Designing a nanobody against the quinol monooxygenase YgiN

The site on YgiN from Pseudonocardia endophytica poses a mixed chemical problem. A helical surface carrying arginines lies beside a strand with exposed backbone groups, so a binder must accommodate charge, satisfy hydrogen bonds and cover nonpolar patches at once. All structures and outcomes here are computed, and none has been tested experimentally.

Target sequence: MVARYRTAPADADDVARLLVDYAPQVRDEPGCVSFVAARSPDDPASFVLLEHYRDQSAFDQHVNSEHYAAVARDKIRPLLTERAVEFYDTVE

Starting nanobody: QVQLVESGGGVVQAGGSLRLSCAASGSDFIILEAAWYRQAPGNVRRLVAAIHPDSNNTNYEDSVRGRFTISRDNAENTVSLQMNSLKPEDTAIYYCNVNVYLLDGGIIDMSWGQGTQVTVSS

Computed backbone of the complex, before any changes:
Amino acid sequence: MVARYRTAPADADDVARLLVDYAPQVRDEPGCVSFVAARSPDDPASFVLLEHYRDQSAFDQHVNSEHYAAVARDKIRPLLTERAVEFYDTVE
Amino acid sequence: QVQLVESGGGVVQAGGSLRLSCAASGSDFIILEAAWYRQAPGNVRRLVAAIHPDSNNTNYEDSVRGRFTISRDNAENTVSLQMNSLKPEDTAIYYCNVNVYLLDGGIIDMSWGQGTQVTVSS
């Protein structure tokens, strides 16, 4: 899955710091294969997250996790002006 | 795109009640997670209450637990916040936030309402 974030310019550094705190907690999920958060060098208010979960059950556990609620919902989301998620199947 | 219409804000005396409503409209979509956030003067926007697609899965900020109730009506695509026993510290702009699944594109998209003012006077 690919998530795209945009923030107000003033909030971009805070979102980056929150993603640094959040990413290890997602990677510790048994169903998380990989989680990478990246910030655009040309547009510091733009982020992309590359997330891979084993199956739908693993993704459901991710969105119901305490760290998703405490960090993603409670701290990151109020700083986002845009959020979009697209789903992909791996070719393997 | 999904559009949100918020209503129910206003001025109320301490101890009073208000019901906020957030109606979502647009092409084929399903509301996934929805929430109410609030922003008091000089503060950051903070979560008040959230509700998952499974309407029994709710979360509340500690200061509102037992006084506020978030609910959803999937048939009407509305999210509501019942606010009882209001206090002056509840004075803020309240924002509806929804994450929707867009059936036509298979995309999750996030939307903010424009905000509704709640003012609690003593």

Numbering runs sequentially along each chain and follows no antibody scheme. At the start, the binder's CDR3 pairs with the target strand through backbone hydrogen bonds, Ile108 to Val85 and Met110 to Arg83. Binder Glu33 forms a salt bridge with target Arg77, while framework residues Tyr37, Arg45 and Trp112 cover target Pro78. Edited residues always belong to the binder.

Round 1. Ile107Thr in CDR3 is predicted to be tolerated, ranking about level with the start. Threonine rests against target Glu86 as isoleucine does, suggesting that this contact does not need the larger hydrocarbon. The starting design is kept.

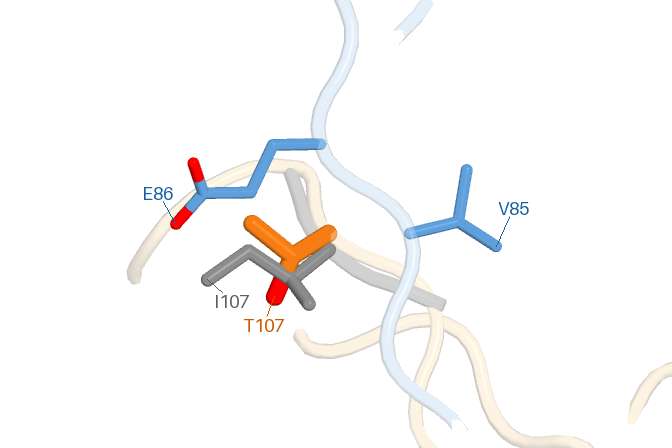
Ile107Thr beside target Val85 and Glu86, with the old side chain in gray, the new one in orange and the target's residues in blue. Here and below, any dashes link polar atoms that lie close in one sampled model; the discussion ignores those that don't recur across predictions.

Round 2. With Ala50Tyr, Gly106Ser and Ile108Leu, predicted affinity decreases sharply. The variant cannot be placed reliably, so its contacts are unknown. Beforehand, Ala50 in CDR2 sits against target Arg73, Gly106 grazes Val85 and Phe87, and Ile108 packs against both. A tyrosine might crowd Arg73, but the edits cannot be separated.

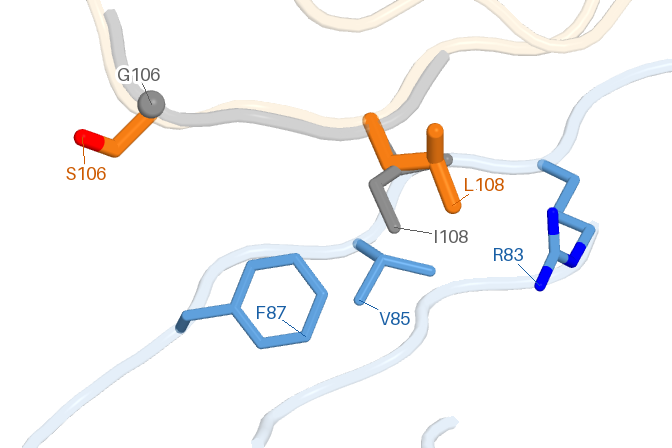
Ile108Leu and Gly106Ser with target Arg83, Val85 and Phe87.

Round 3. Glu33Asp, Asn59Leu and Asp109Asn together rank far worse, leaving no trustworthy complex. Shortening Glu33 in CDR1 could strain its salt bridge to target Arg77, and leucine cannot reproduce Asn59's side-chain hydrogen bond to Arg73. Asp109 had only brushed the target strand.

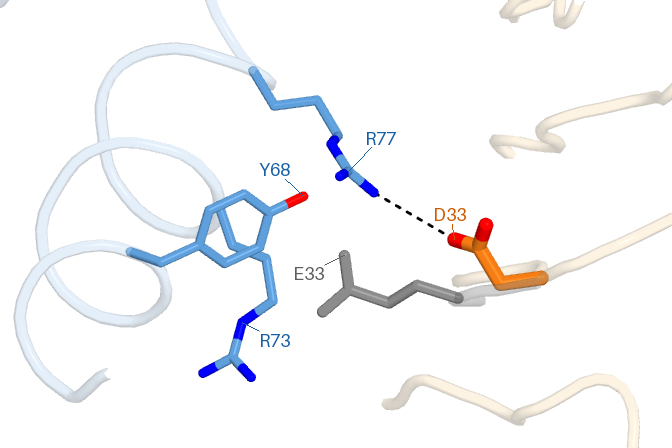
Glu33Asp with target Tyr68, Arg73 and Arg77.

Round 4. The combination of Tyr101Asn, Gly106Arg and Ile107Asp is predicted to be severely damaging. Asp107 puts a negative charge near target Glu86, where isoleucine had packed, so repulsion may contribute. Position 101 stays clear of the target, Arg106 merely skims Phe87, and binder Asn59 loses its hydrogen bond to Arg73.

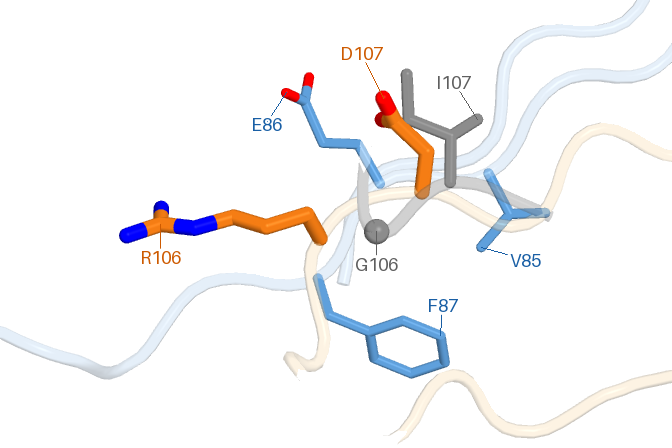
Ile107Asp and Gly106Arg along target Val85, Glu86 and Phe87.

Round 5. A design carrying Ala50Gln, Asn99Gln and Ile108Leu is expected to be a weaker binder. Gln99 keeps the hydrogen bond to target Arg83, and Leu108 retains isoleucine's contacts. Gln50 trades alanine's packing for a hydrogen bond to Arg73, while binder Asn59 loses its hold on that arginine. The new bond may simply displace an existing one.

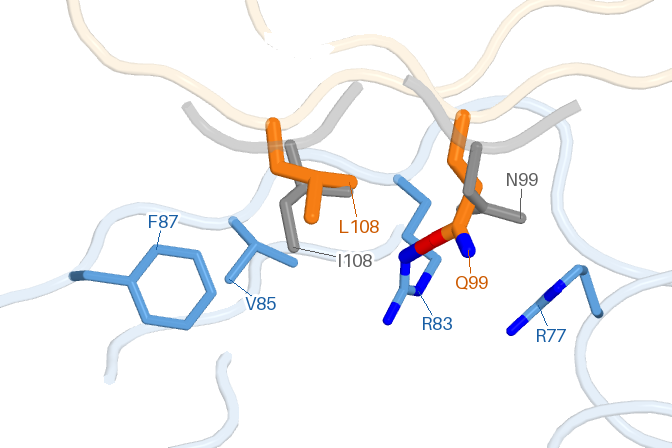
Ile108Leu and Asn99Gln with target Arg77, Arg83, Val85 and Phe87.

Round 6. His52Met in CDR2 outperforms the start in silico and becomes the best design so far. Histidine lightly touches target Asn64, whereas methionine makes no consistent contact. Binder Glu33, however, gains a hydrogen bond to target Tyr68. The benefit may be indirect, with flexible methionine allowing neighbouring groups to settle.

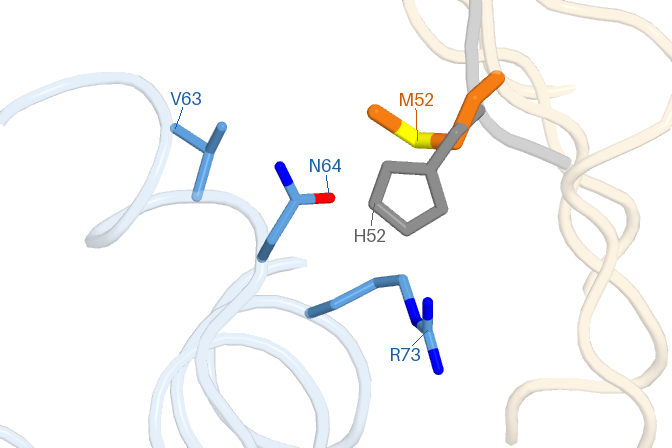
His52Met near target Val63, Asn64 and Arg73.

Round 7. Asn97Gln, Ile107Val and Asp109Tyr bring a large decrease in predicted affinity. Gln97 and Tyr109 turn glancing contacts into packing against target Arg77 and Ala84, respectively, and Val107 still meets Glu86. Binder Glu33 loses a salt bridge to Arg73 that is present in the best design so far, which may outweigh the added packing.

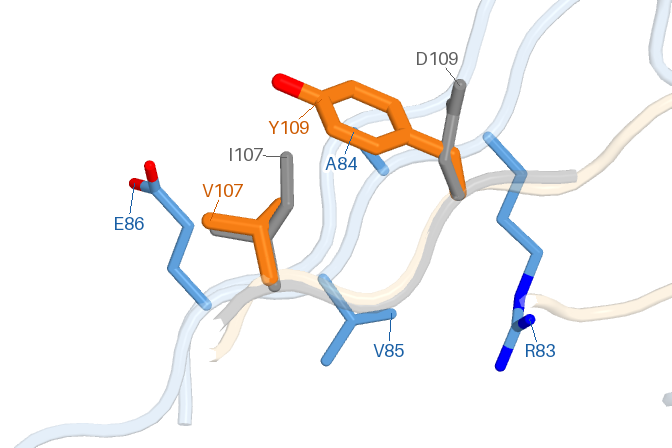
Ile107Val and Asp109Tyr along target Arg83 through Glu86.

Round 8. Gly106Glu with Ile108Pro underperforms badly in silico. Glu106 loses glycine's faint contact with target Phe87. Pro108 gives up the backbone bond to Val85 and the packing on Val85 and Phe87, only grazing Arg83. Proline has no amide hydrogen to donate, so it plausibly disrupts strand pairing. Extra packing by binder Glu33 and Tyr37 does not compensate.

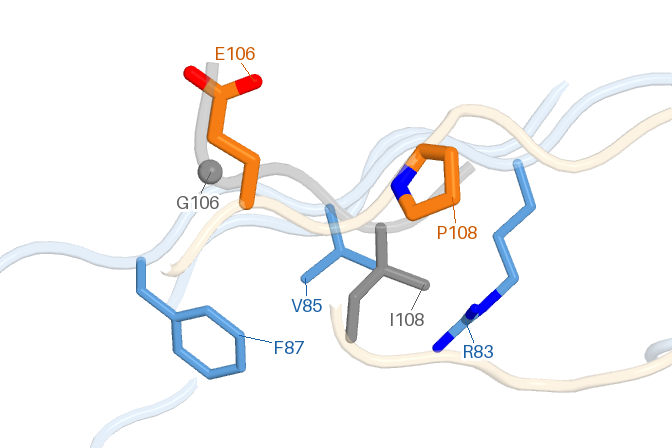
Ile108Pro and Gly106Glu with target Arg83, Val85 and Phe87.

Round 9. Pairing Ile107Thr with Asp109Leu is predicted to be advantageous, and both are carried forward. Leu109 packs against target Ala84, which aspartate scarcely reached, while Thr107 sits more loosely by Glu86 than isoleucine did. Binder Glu33 also gains packing on Tyr68. Since Ile107Thr alone was neutral, nonpolar cover for Ala84 is the likelier explanation, though Asp109Leu is not tested alone.

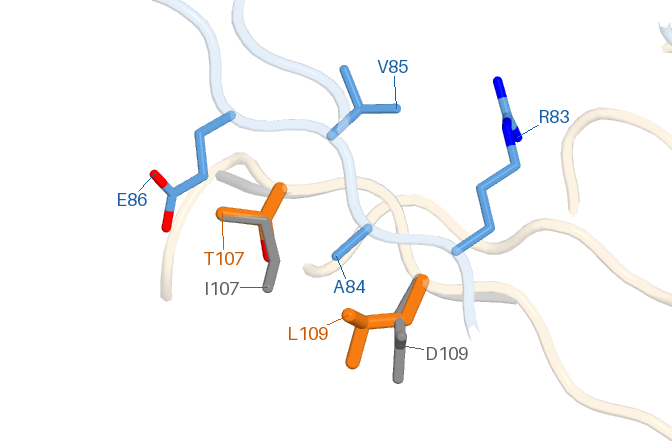
Ile107Thr and Asp109Leu along target Arg83 through Glu86.

Round 10. Gly106Arg on its own ranks worse than the best design so far. Arginine forms a backbone hydrogen bond with target Phe87, which glycine only brushed, so the contacts do not explain the decline. The loop may depend on glycine's conformational freedom.

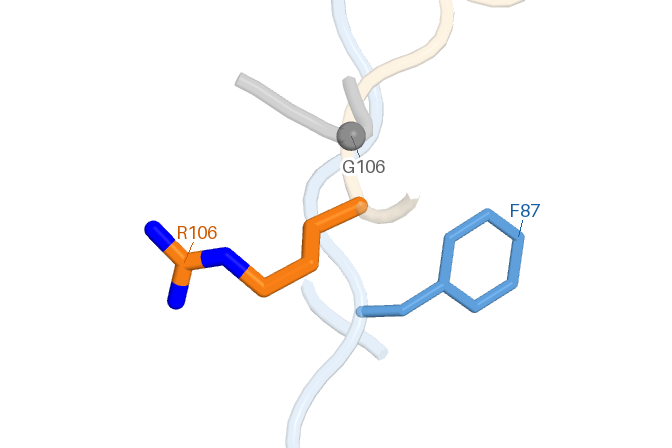
Gly106Arg beside target Phe87.

Round 11. Tyr101Phe plus Ile108Tyr is expected to give a much weaker binder, and its placement is uncertain. Tyr101 had only a marginal contact with target Phe87. An aromatic ring at 108 may fit poorly where isoleucine lay against Val85 and Phe87, although the loss of Tyr101's hydroxyl could also matter.

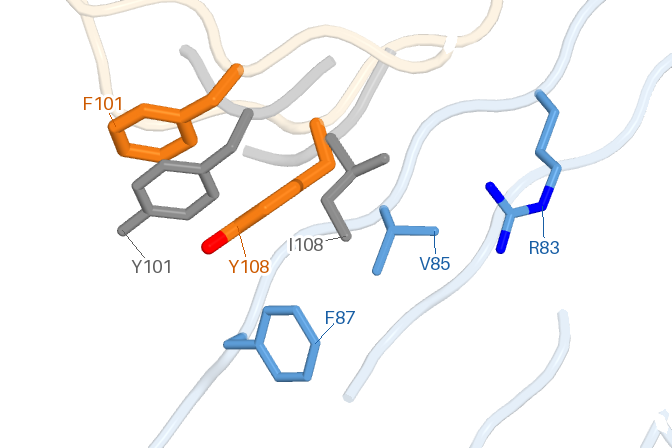
Ile108Tyr and Tyr101Phe with target Arg83, Val85 and Phe87.

Round 12. Predicted affinity decreases steeply with Ala50Thr, Asn99Gly and Ile108Val. No dependable binding geometry emerges. Glycine removes the side chain that hydrogen-bonds to target Arg83, valine offers less surface to Val85 and Phe87, and threonine adds bulk beside Arg73. Any of these could contribute.

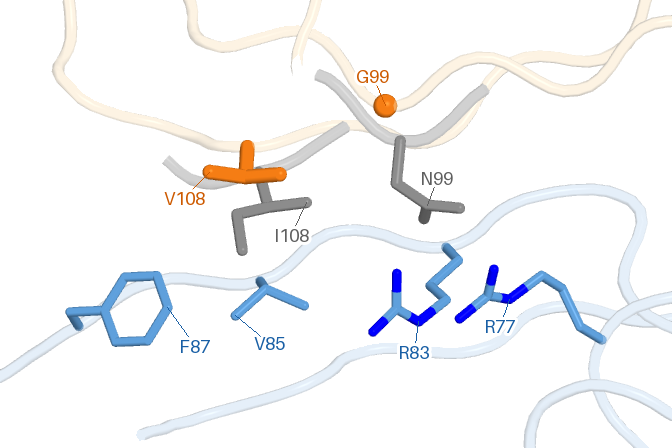
Ile108Val and Asn99Gly with target Arg77, Arg83, Val85 and Phe87.

Round 13. Glu33Thr, Ala50Asp and Asn99Tyr rank far worse, and the model cannot settle on a complex. Threonine lacks the charge and reach with which Glu33 engages target Arg77 and Tyr68, and tyrosine is much larger than the asparagine facing Arg83. Asp50 might be expected to complement Arg73, but does not rescue this combination.

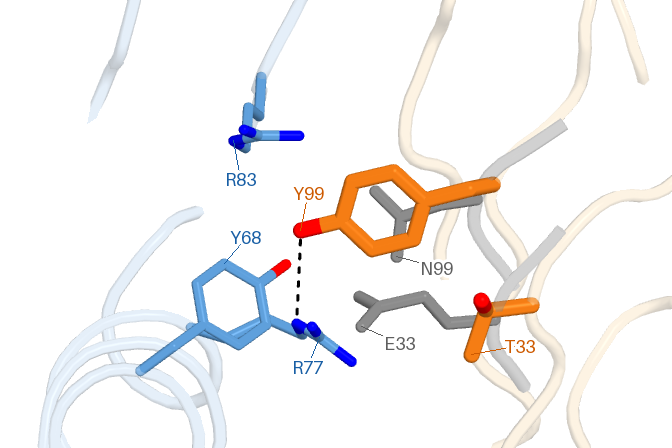
Asn99Tyr and Glu33Thr with target Tyr68, Arg77 and Arg83.

Round 14. Together, Ala50Trp, Thr107Trp and Met110Tyr are predicted to be highly damaging. With the binding mode unresolved, crowding by the new rings is only a guess. Met110 had nestled among target Arg77, Leu80, Glu82 and Arg83, a space that may suit a flexible chain better than a rigid ring.

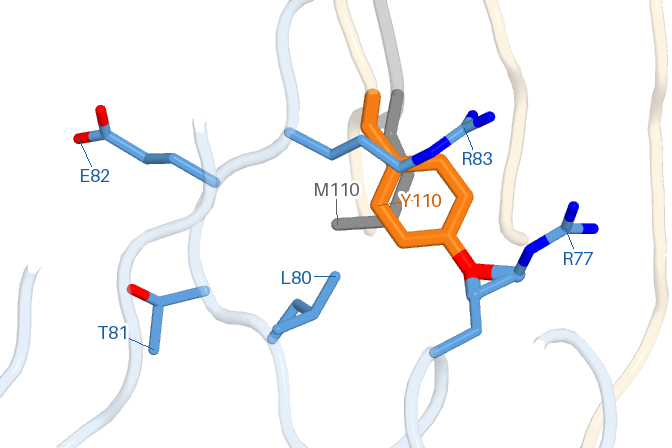
Met110Tyr among target Arg77 and Leu80 through Arg83.

Round 15. The single edit Ile108Arg underperforms by a wide margin in silico. Arginine preserves the backbone bond to target Val85 and the packing on Val85 and Phe87, and binder Thr107 gains a hydrogen bond to Glu86. However, binder Glu33 and Arg45 lose their packing on Tyr68 and Pro78, respectively. A charge on this nonpolar patch is probably costly and may shift the whole binder.

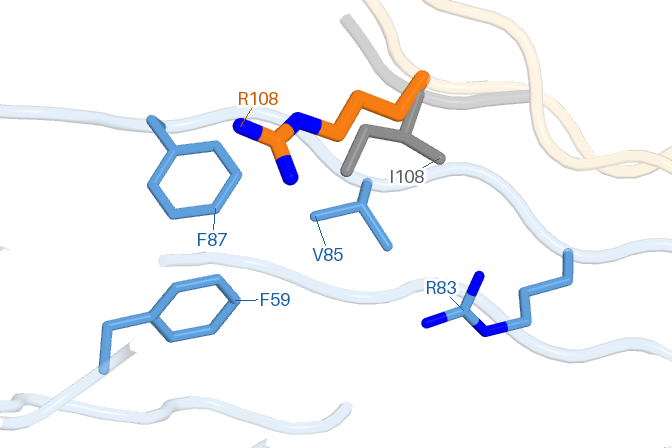
Ile108Arg with target Phe59, Arg83, Val85 and Phe87.

Round 16. Asn99Phe with Met110Ile is expected to bind far more weakly, and yields no credible docked structure. Phenylalanine cannot replace asparagine's hydrogen bond to target Arg83, and branched isoleucine may not fit methionine's niche by Arg77 and Leu80. Their separate effects remain unknown.

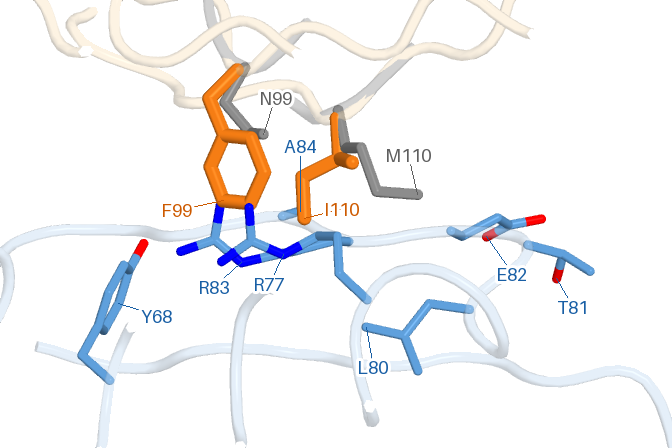
Met110Ile and Asn99Phe, laid onto the earlier design's pose, with target Tyr68, Arg77 and Leu80 through Ala84.

Round 17. With Leu32Val, Asn57Lys and Val100Ser, predicted affinity increases, and all are retained. In CDR2, Asn57's hydrogen bond to target Asn64 gives way to one from Lys57 to that residue's backbone. Positions 32 and 100 stay off the target, yet binder Tyr101 now packs on Phe87, perhaps because the loops rearrange. No single edit can be credited.

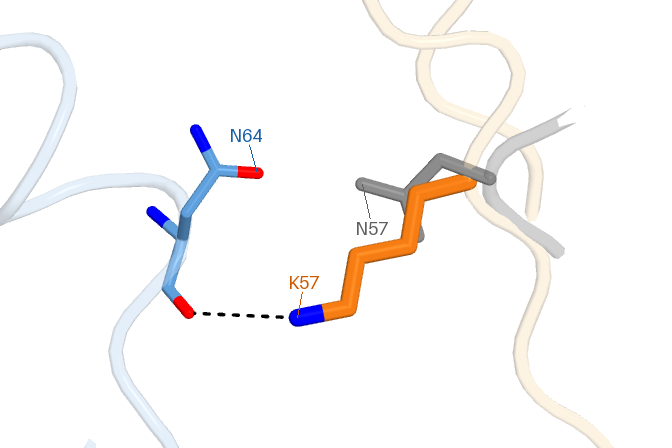
Asn57Lys beside target Asn64.

Round 18. Tyr101Thr with Leu109Asp ranks worse and is dropped. Thr101 no longer reaches target Phe87, Asp109 only skims Arg83 and Ala84, and binder Ile108 loses its packing on Val85. Binder Leu47 and Asn59 gain contacts with Arg73, but these apparently cannot offset the thinner nonpolar cover along the strand.

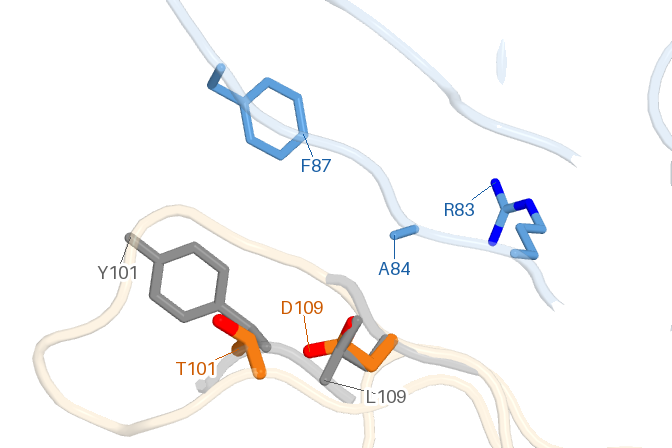
Leu109Asp and Tyr101Thr with target Arg83, Ala84 and Phe87.

The best design overall comes from round 17 and carries Leu32Val, His52Met, Asn57Lys, Val100Ser, Ile107Thr and Asp109Leu. It ranks far better than the start, with a confidently predicted interface in which Met52 now packs against target Val63.

Final nanobody: QVQLVESGGGVVQAGGSLRLSCAASGSDFIIVEAAWYRQAPGNVRRLVAAIMPDSNKTNYEDSVRGRFTISRDNAENTVSLQMNSLKPEDTAIYYCNVNSYLLDGGTILMSWGQGTQVTVSS

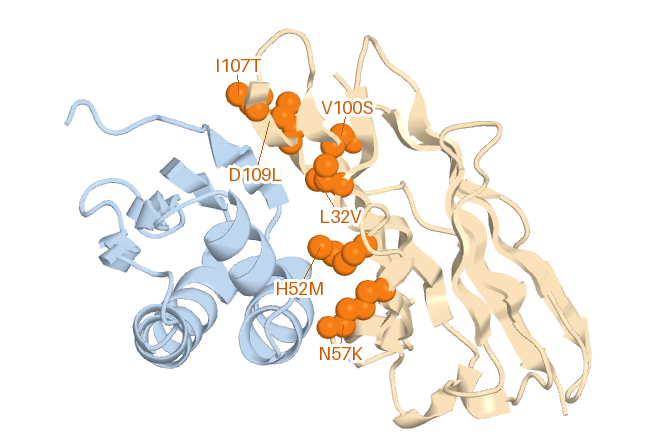
The final complex, with the target in pale blue, the binder in pale orange and side chains that differ from the start as orange spheres.

Along the target strand, the predictions favor backbone pairing with Arg83 and Val85 under nonpolar cover: binder Ile108 over Val85 and Phe87, Leu109 over Ala84, Tyr101 against Phe87, and flexible Met110 by Arg77 and Leu80. On the helical side, they favor a long acidic residue at binder position 33 for Arg77 and Tyr68, small Ala50 against Arg73, methionine at 52 and Lys57 reaching Asn64. Binder Asn99 supplies a polar partner for Arg83, and the unedited framework covers Pro78.

The predictions argue most directly against arginine at binder positions 106 and 108. Evidence from combined edits also discourages proline at 108, an acid at 107 beside target Glu86, and bulky replacements at 50, 99 and 110. An added hydrogen bond is not in itself a sign of higher predicted affinity.